Researcher: The target is a DUF2624 domain-containing protein from Bacillaceae, possibly just one domain of it. The site is mostly helical and includes both ends of the chain.

Target sequence: MKIVQQIVNKKVNNITPKELLKYSKQYNIPITDQQAHTLVSVIRQQPVNIYNLEERRNLIKQIAQVTDRETARRVNELFQQLM

Starting nanobody: QVQLVESGGGLVQAGGSLRLSCAASGRTSSIFLVGWFRQAPGKEREIVGAIIISLGATYYADSVRGRVTISRDYAQNTVYLQMNSLKPEDTAVYYCAAVDKRNALGVSGAEDFEYWGQGTQVTVSS

The predicted pose of the binder on its target:
């Protein structure tokens, strides 16, 4: 099992709204508090393996629906940096 | 090239705490993953945990989960291993190790880490 994949998937699937807001500020991808809570709820219902292309694409689509296409594109760019 | 130096080891009574430091120097900006490992006498080197520097996200081996915390200090190029509730079984030489971003995604274990410190002894007495 690849160590980085374990760390990243665990972080994504267990992320809290507070942590998500912290990362949004760190990477200058602004989201609202309500959007952060909604995204966390989505992830909790359907945990993701971001290293699986179909699962990652579905998560990005859900991020776009909760926020907007620009935010989703920027998040996808961050995921690509972890791959 | 990157140099890693561990410090903070020593003798501690069971139930005690220690904080180990891993100071990095050289071309540290490309370091993506830092791991803490330990090796007890007669045993294989085993992972204690790891941190992805840019994210602060961590991994902990089951044998130490709940008792250790890995953190980092960007300004000091230092990664820490805080160990609590120490047991005699934690007695080992502790090593930090690092991997460049370009090689980090393939890392599965100790054999895949590129840079190693010299180690610091932790001895837990009963």
């Amino acid at each position: 099992m690849k160590i980085v994949q374990q760390i990243v998937n665990k972080k994504v699937n267990n992320i809290t709204p507070k942590e998500l807001l912290k990362y949004s500020k760190q990477y200058n991808i602004p989201i609202t508090d309500q959007q952060a809570h909604t995204l966390v709820s989505v992830i909790r219902q359907q945990p993701v393996n971001i290293y699986n292309l179909e699962e990652r694409r579905n998560l990005i689509k859900q991020i776009a629906q909760v926020t907007d296409r620009e935010t989703a594109r920027r998040v996808n760019e961050l995921f690509q940096q972890l791959m | 090239q990157v140099q890693l130096v561990e410090s903070g080891g020593g003798l501690v009574q069971a139930g005690g705490s220690l904080r180990l430091s891993c100071a990095a120097s050289g071309r540290t900006s490309s370091i993506f993953l830092v791991g803490w490992f330990r090796q007890a006498p007669g045993k294989e080197r085993e992972i204690v945990g790891a941190i992805i520097i840019s994210l602060g996200a961590t991994y902990y081996a089951d044998s130490v989960r709940g008792r250790v915390t890995i953190s980092r200090d960007y300004a000091q190029n230092t990664v820490y291993l805080q160990m609590n509730s120490l047991k005699p079984e934690d007695t080992a030489v502790y090593y930090c190790a690092a991997v460049d971003k370009r090689n980090a995604l393939g890392v599965s274990g100790a054999e895949d880490f590129e840079y190693w410190g010299q180690g610091t002894q932790v001895t837990v007495s009963s």

Modeller: Every structure and binding outcome here comes from computation, not from experiment. Numbering is sequential along each chain. Substitutions are always in the nanobody, and I label target residues as such. Each candidate is compared with the parent sequence, the best design so far.

Researcher: What do p.Ser54Met and p.Ala104Tyr do?

Modeller: Predicted affinity is much lower. In CDR2, Met54 moves its backbone hydrogen bond from target Gln26 to Tyr27, while Tyr104 in CDR3 gains contacts around the target's C-terminus. Leu33 and Ser108 lose target Ile3 and Lys2, so the added bulk may displace existing contacts.

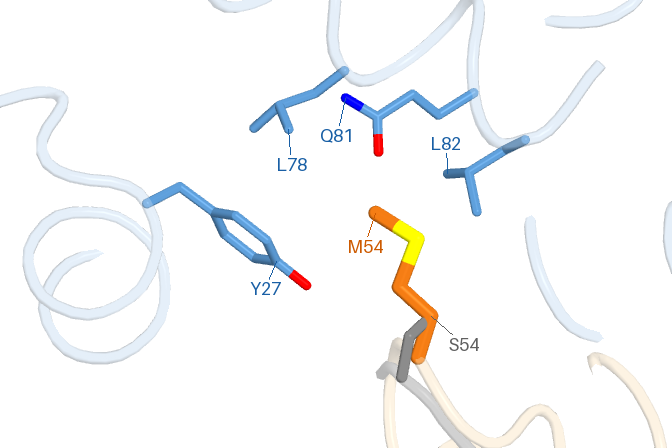
p.Ser54Met near target Tyr27, Gln81 and Leu82, with the old side chain gray, the new one orange and target residues blue. Only one of the repeated predictions is pictured each time, with dashes for its possible hydrogen bonds; a bond that most other predictions lack is treated as absent in the text.

Researcher: And p.Ser54Ala with p.Leu55Thr?

Modeller: The calculation strongly disfavors them and cannot place the nanobody reliably. Both parent residues make backbone hydrogen bonds, and Leu55 also rests against target Leu82. Losing that hydrophobic contact could matter, but this is conjecture.

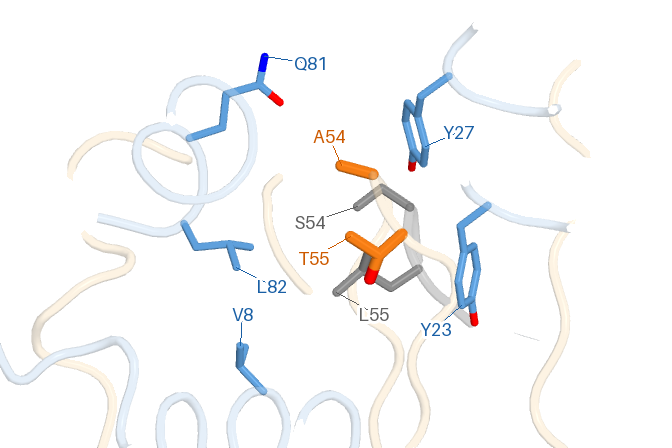
p.Ser54Ala and p.Leu55Thr near target Tyr23, Tyr27 and Leu82.

Researcher: How about p.Ser54Leu and p.Leu105Arg?

Modeller: The predicted effect is negative. Leu54 shifts its backbone bond to target Tyr27. Arg105 bonds to the backbone of target Met83 but gives up leucine's contacts with target Val4 and Leu82, a patch that probably prefers a nonpolar partner.

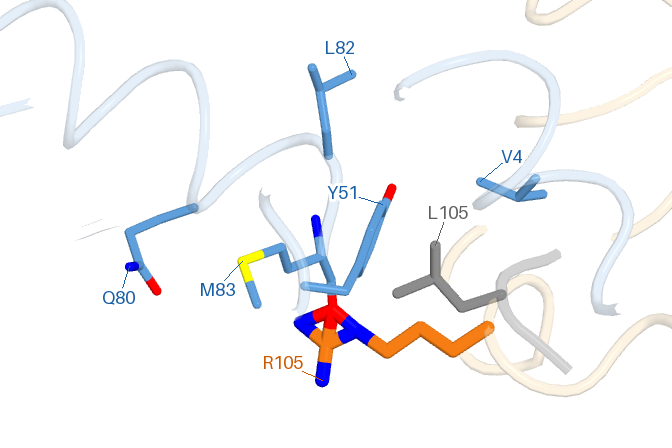
p.Leu105Arg near target Val4, Leu82 and Met83.

Researcher: What of p.Gly106Asp with p.Val107Asn, in CDR3?

Modeller: They are predicted to destabilize the complex. Asp106 forms a salt bridge with target Lys2, but position 107 loses its backbone-to-backbone hydrogen bond with target Ile3, and Leu33 loses target Ile3 and Val4. Those losses may outweigh the charge pair.

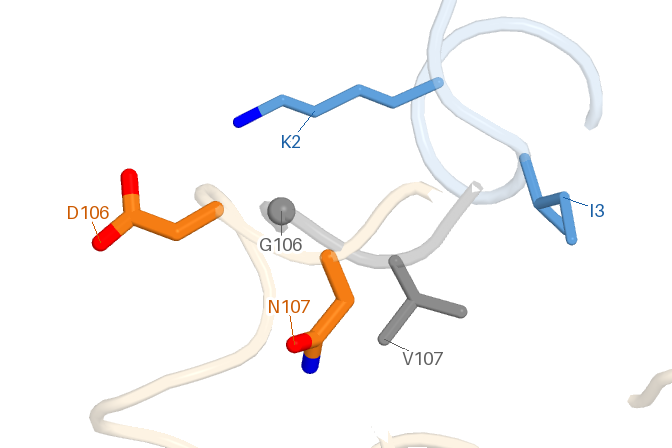
p.Gly106Asp and p.Val107Asn beside target Lys2 and Ile3.

Researcher: Suppose we take p.Ser54Lys and p.Ser108Tyr.

Modeller: That is predicted to be very damaging. Lys54 has no lasting contact, and Tyr108 replaces serine's hydrogen bond to target Lys2 with packing against target Met1 and Lys2. Leu55 also loses target Leu82.

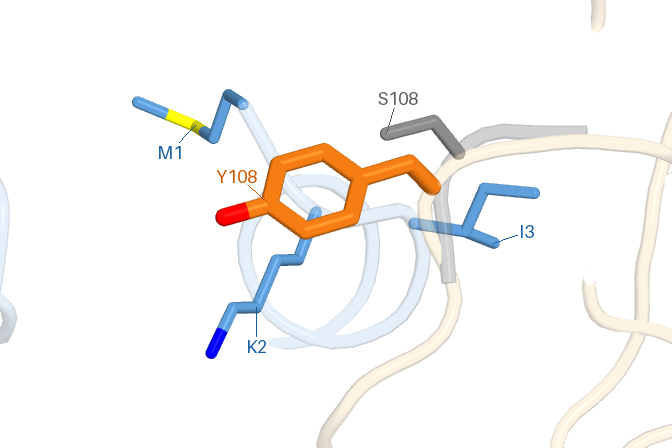
p.Ser108Tyr beside target Met1, Lys2 and Ile3.

Researcher: And p.Phe32Met with p.Ser108Thr?

Modeller: Predicted affinity is higher, and this becomes the parent sequence. In CDR1, Met32 keeps target Leu82 but leaves Val4. Thr108 lies against target Lys2 instead of hydrogen bonding to it, and Leu55 gains packing with target Tyr23. Flexible methionine may let the loops settle better, though neither substitution is isolated.

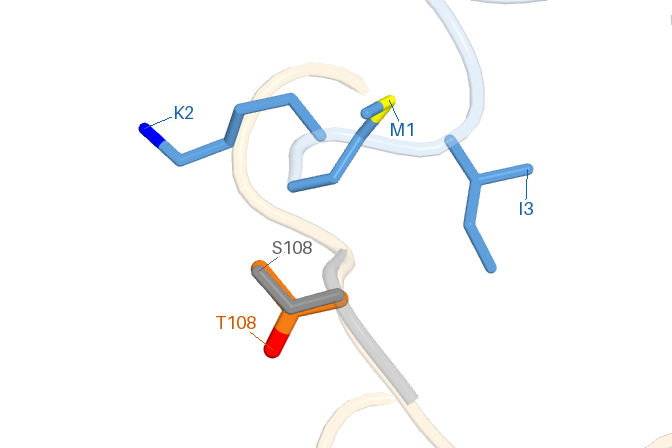
p.Ser108Thr beside target Met1, Lys2 and Ile3.

Researcher: What happens with p.Leu55Ile and p.Lys101His?

Modeller: They are predicted to be tolerated, with little change, so the parent stays. Ile55, similarly hydrophobic, preserves leucine's contacts with target Tyr23 and Leu82. Lys101 only grazes target Gln81, so histidine's lack of contact probably costs little.

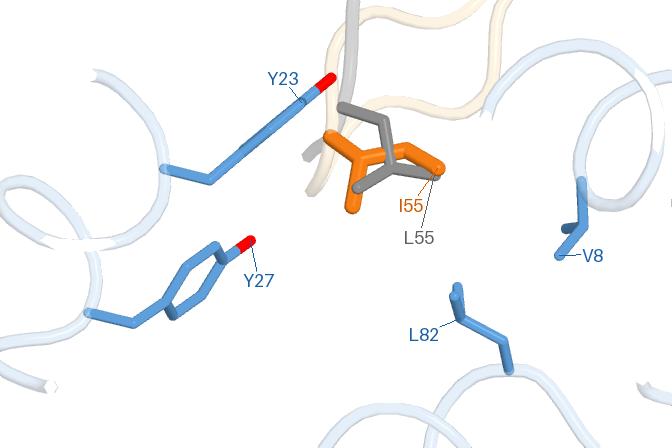
p.Leu55Ile near target Tyr23, Tyr27 and Leu82.

Researcher: How do p.Arg102Pro and p.Val107Ala fare?

Modeller: The pair is predicted to stabilize the complex and is carried forward. Ala107 keeps the backbone bond to target Ile3, and position 102 has no persistent contact before or after. Lys101 now hydrogen bonds to target Gln81, and Phe113 meets target Ile3. Proline's rigidity or alanine's smaller size may reshape CDR3.

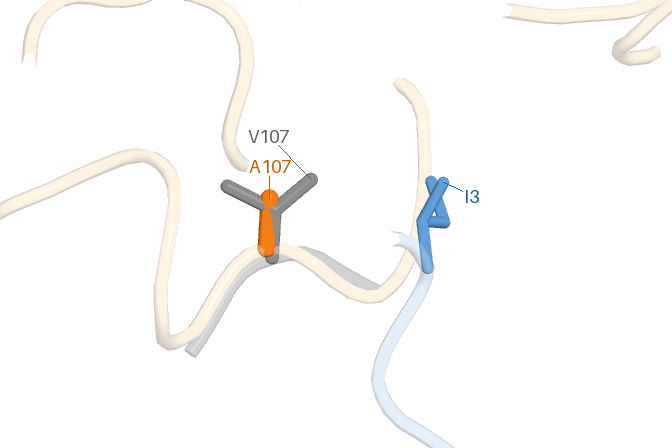
p.Val107Ala beside target Ile3.

Researcher: What about p.Ala107Val with p.Thr108Tyr?

Modeller: The predicted effect is strongly negative. Val107 retains the backbone bond and Tyr108 adds target Met1, while Lys101 loses a hydrogen bond to target Gln81. That hardly explains so large a drop, though both candidates with Tyr108 fare poorly.

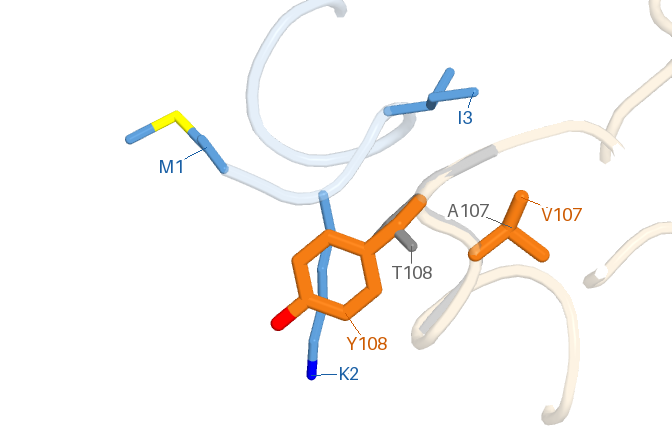
p.Ala107Val and p.Thr108Tyr beside target Met1, Lys2 and Ile3.

Researcher: And p.Tyr59Asp with p.Gly106Asp?

Modeller: The calculation favors this candidate, making it the parent sequence. Asp59 in CDR2 trades tyrosine's contact with target Ile7 for a hydrogen bond to target Gln6 and a salt bridge with Lys10. Asp106 pairs with target Lys2, this time with position 107's backbone bond intact. Matching both lysines plausibly helps, although the nanobody's Arg65 now lies near the like-charged target Lys10.

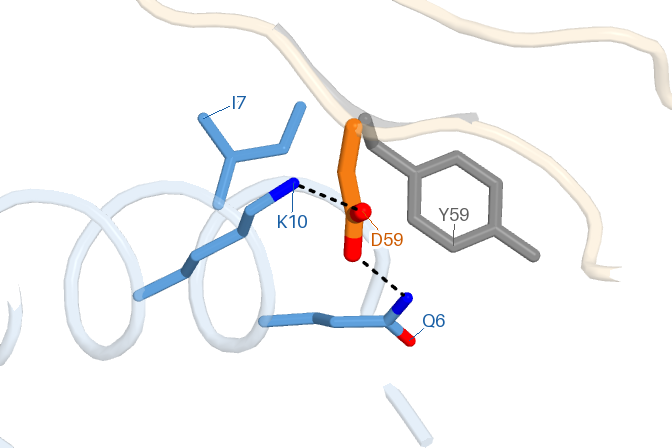
p.Tyr59Asp near target Gln6, Ile7 and Lys10.

Researcher: What follows from p.Leu105Gly and p.Asp106Gly?

Modeller: A steep fall in predicted affinity. Leucine's packing with target Leu82 and Met83 disappears, as does the salt bridge to target Lys2. Adjacent glycines may also loosen the loop.

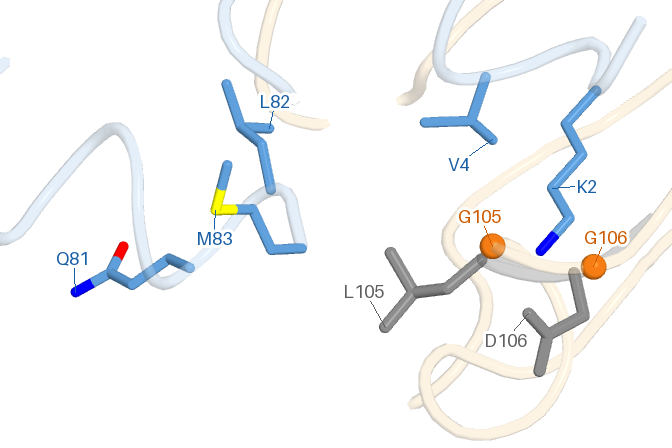
p.Leu105Gly and p.Asp106Gly near target Lys2, Leu82 and Met83.

Researcher: How about p.Leu33Val and p.Thr58Tyr?

Modeller: They are predicted to destabilize the complex greatly. Leu33 covers target Ile3 and Val4, whereas the shorter valine only brushes the latter. Tyr58, like threonine, stays peripheral. The nanobody shifts, with Met32 and Ile52 losing target Val4, which suggests position 33 needs reach.

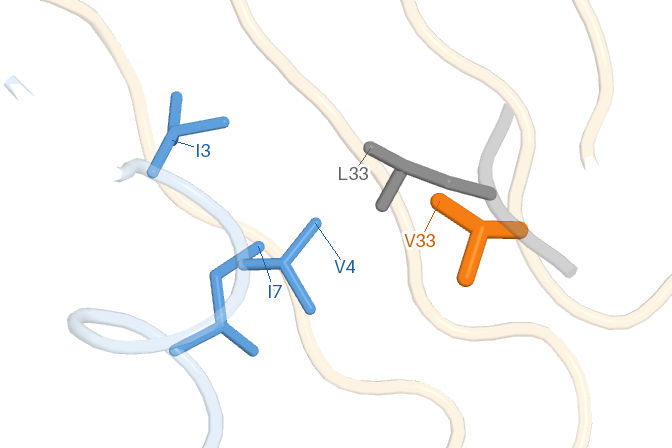
p.Leu33Val near target Ile3, Val4 and Ile7.

Researcher: And p.Leu33Met with p.Asp59Tyr?

Modeller: Predicted affinity is lower. Met33 maintains both of leucine's contacts, while Tyr59 regains target Ile7 but forfeits the hydrogen bond to target Gln6 and the salt bridge with Lys10. That points to aspartate's value, although methionine could contribute to the drop.

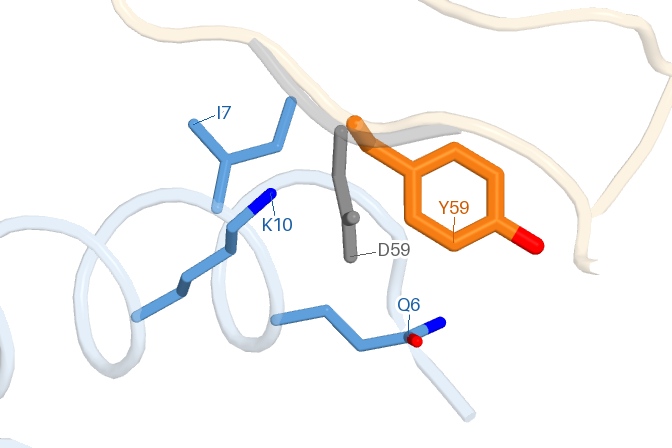
p.Asp59Tyr near target Gln6, Ile7 and Lys10.

Researcher: What do p.Met32Ile and p.Ala57Lys do?

Modeller: They are heavily disfavored by the calculation, and no dependable binding arrangement emerges. In this parent, Met32 touches target Val4 and Ala57 sits against target Lys11. A lysine there could bring crowding and charge repulsion, but branched Ile32 may also fit poorly.

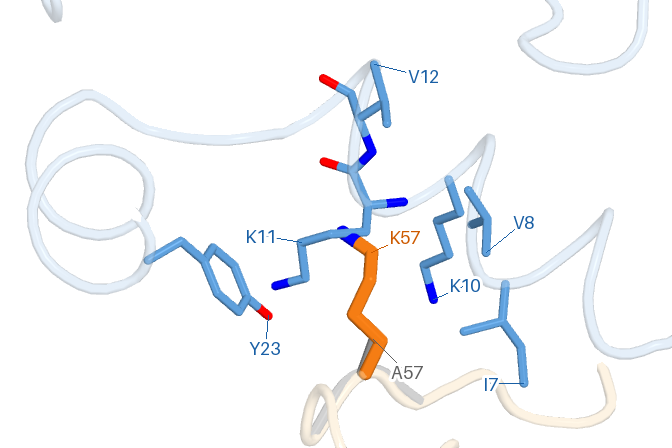
p.Ala57Lys, overlaid on the parent's pose, near target Ile7, Lys10 and Lys11.

Researcher: Consider p.Ser54Thr with p.Leu105Asn.

Modeller: The predicted effect is negative. Thr54 loses the backbone bond to target Gln26. Asn105 bonds to the backbone of target Met83 but drops leucine's packing, so a polar group again seems a poor exchange.

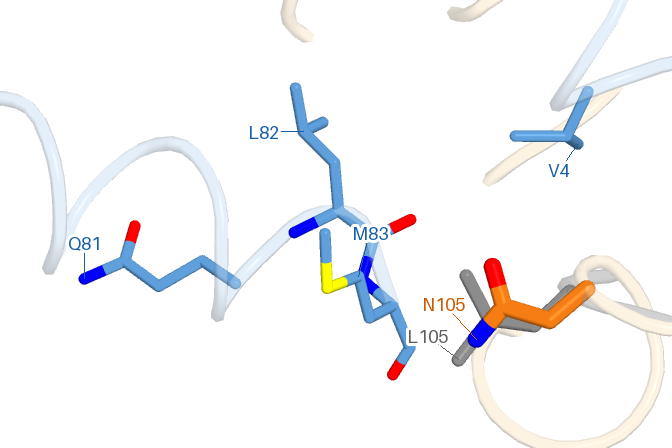
p.Leu105Asn near target Gln81, Leu82 and Met83.

Researcher: And p.Ile52Phe with p.Phe113Ile?

Modeller: These are predicted to be severely damaging. Phe52 keeps target Val4 but exchanges target Ile7 for Val8 and Leu82, and Ser54 loses its backbone bond, perhaps because the ring pushes CDR2 aside. Ile113 no longer reaches target Ile3.

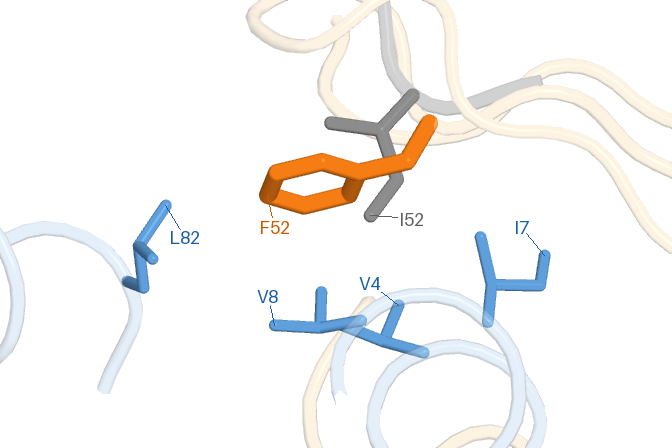
p.Ile52Phe among target Val4, Ile7, Val8 and Leu82.

Researcher: What about p.Thr58Glu and p.Ala104Leu?

Modeller: Predicted affinity is far lower. Both positions make only glancing contact before and after, so their own contacts do not explain it. The effect may be indirect, since Met32 and Ile52 lose target Val4 and Leu33 loses target Ile3.

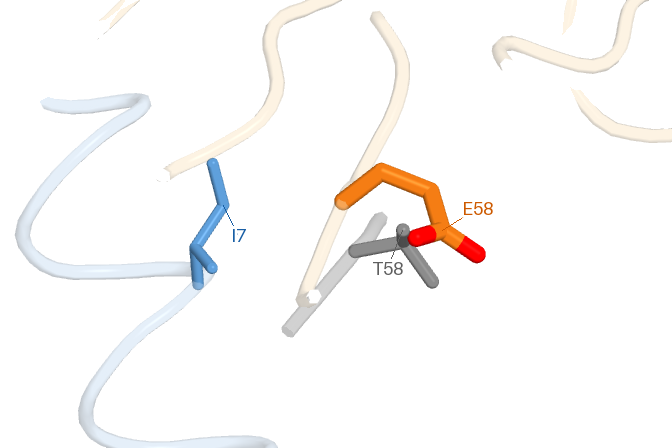
p.Thr58Glu near target Ile7.

Researcher: Which design comes out best overall?

Modeller: The one carrying p.Phe32Met, p.Tyr59Asp, p.Arg102Pro, p.Gly106Asp, p.Val107Ala and p.Ser108Thr. Its predicted affinity is much higher than the starting nanobody's, and its interface is modelled with confidence.

Final sequence: QVQLVESGGGLVQAGGSLRLSCAASGRTSSIMLVGWFRQAPGKEREIVGAIIISLGATDYADSVRGRVTISRDYAQNTVYLQMNSLKPEDTAVYYCAAVDKPNALDATGAEDFEYWGQGTQVTVSS

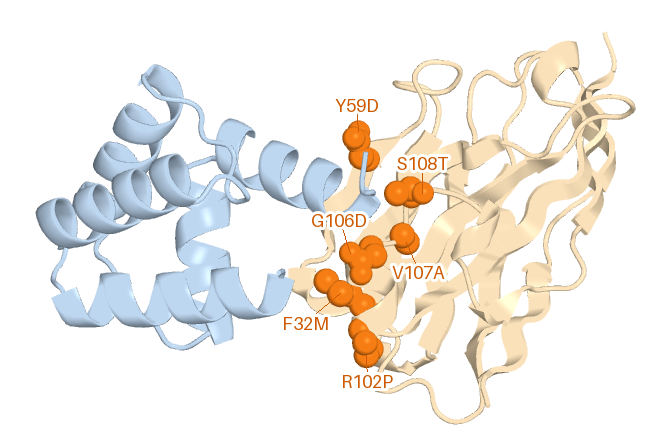
The final complex, with the target pale blue, the nanobody pale orange and side chains that differ from the start as orange spheres.

Researcher: So what does this target want from a binder?

Modeller: The predictions favor a hydrophobic center with acidic partners for nearby lysines. Met32, Leu33, Ile52 and Phe113 cover target Ile3, Val4 and Ile7. Leucine, or apparently isoleucine, at 55 meets target Tyr23 and Leu82, while Leu105 covers target Leu82 and Met83. Asp59 and Asp106 pair with target Lys10 and Lys2, and Lys101 bonds to target Gln81.

They also favor small residues where the backbone binds: Ser54 at target Gln26 and Ala107 at target Ile3. Because substitutions come in pairs, individual effects remain inferences. The calculation disfavors candidates that replace Ser54, shorten Leu33, strip hydrophobic packing from 105, put lysine at 57, or add bulk at 52, 58, 104 or 108.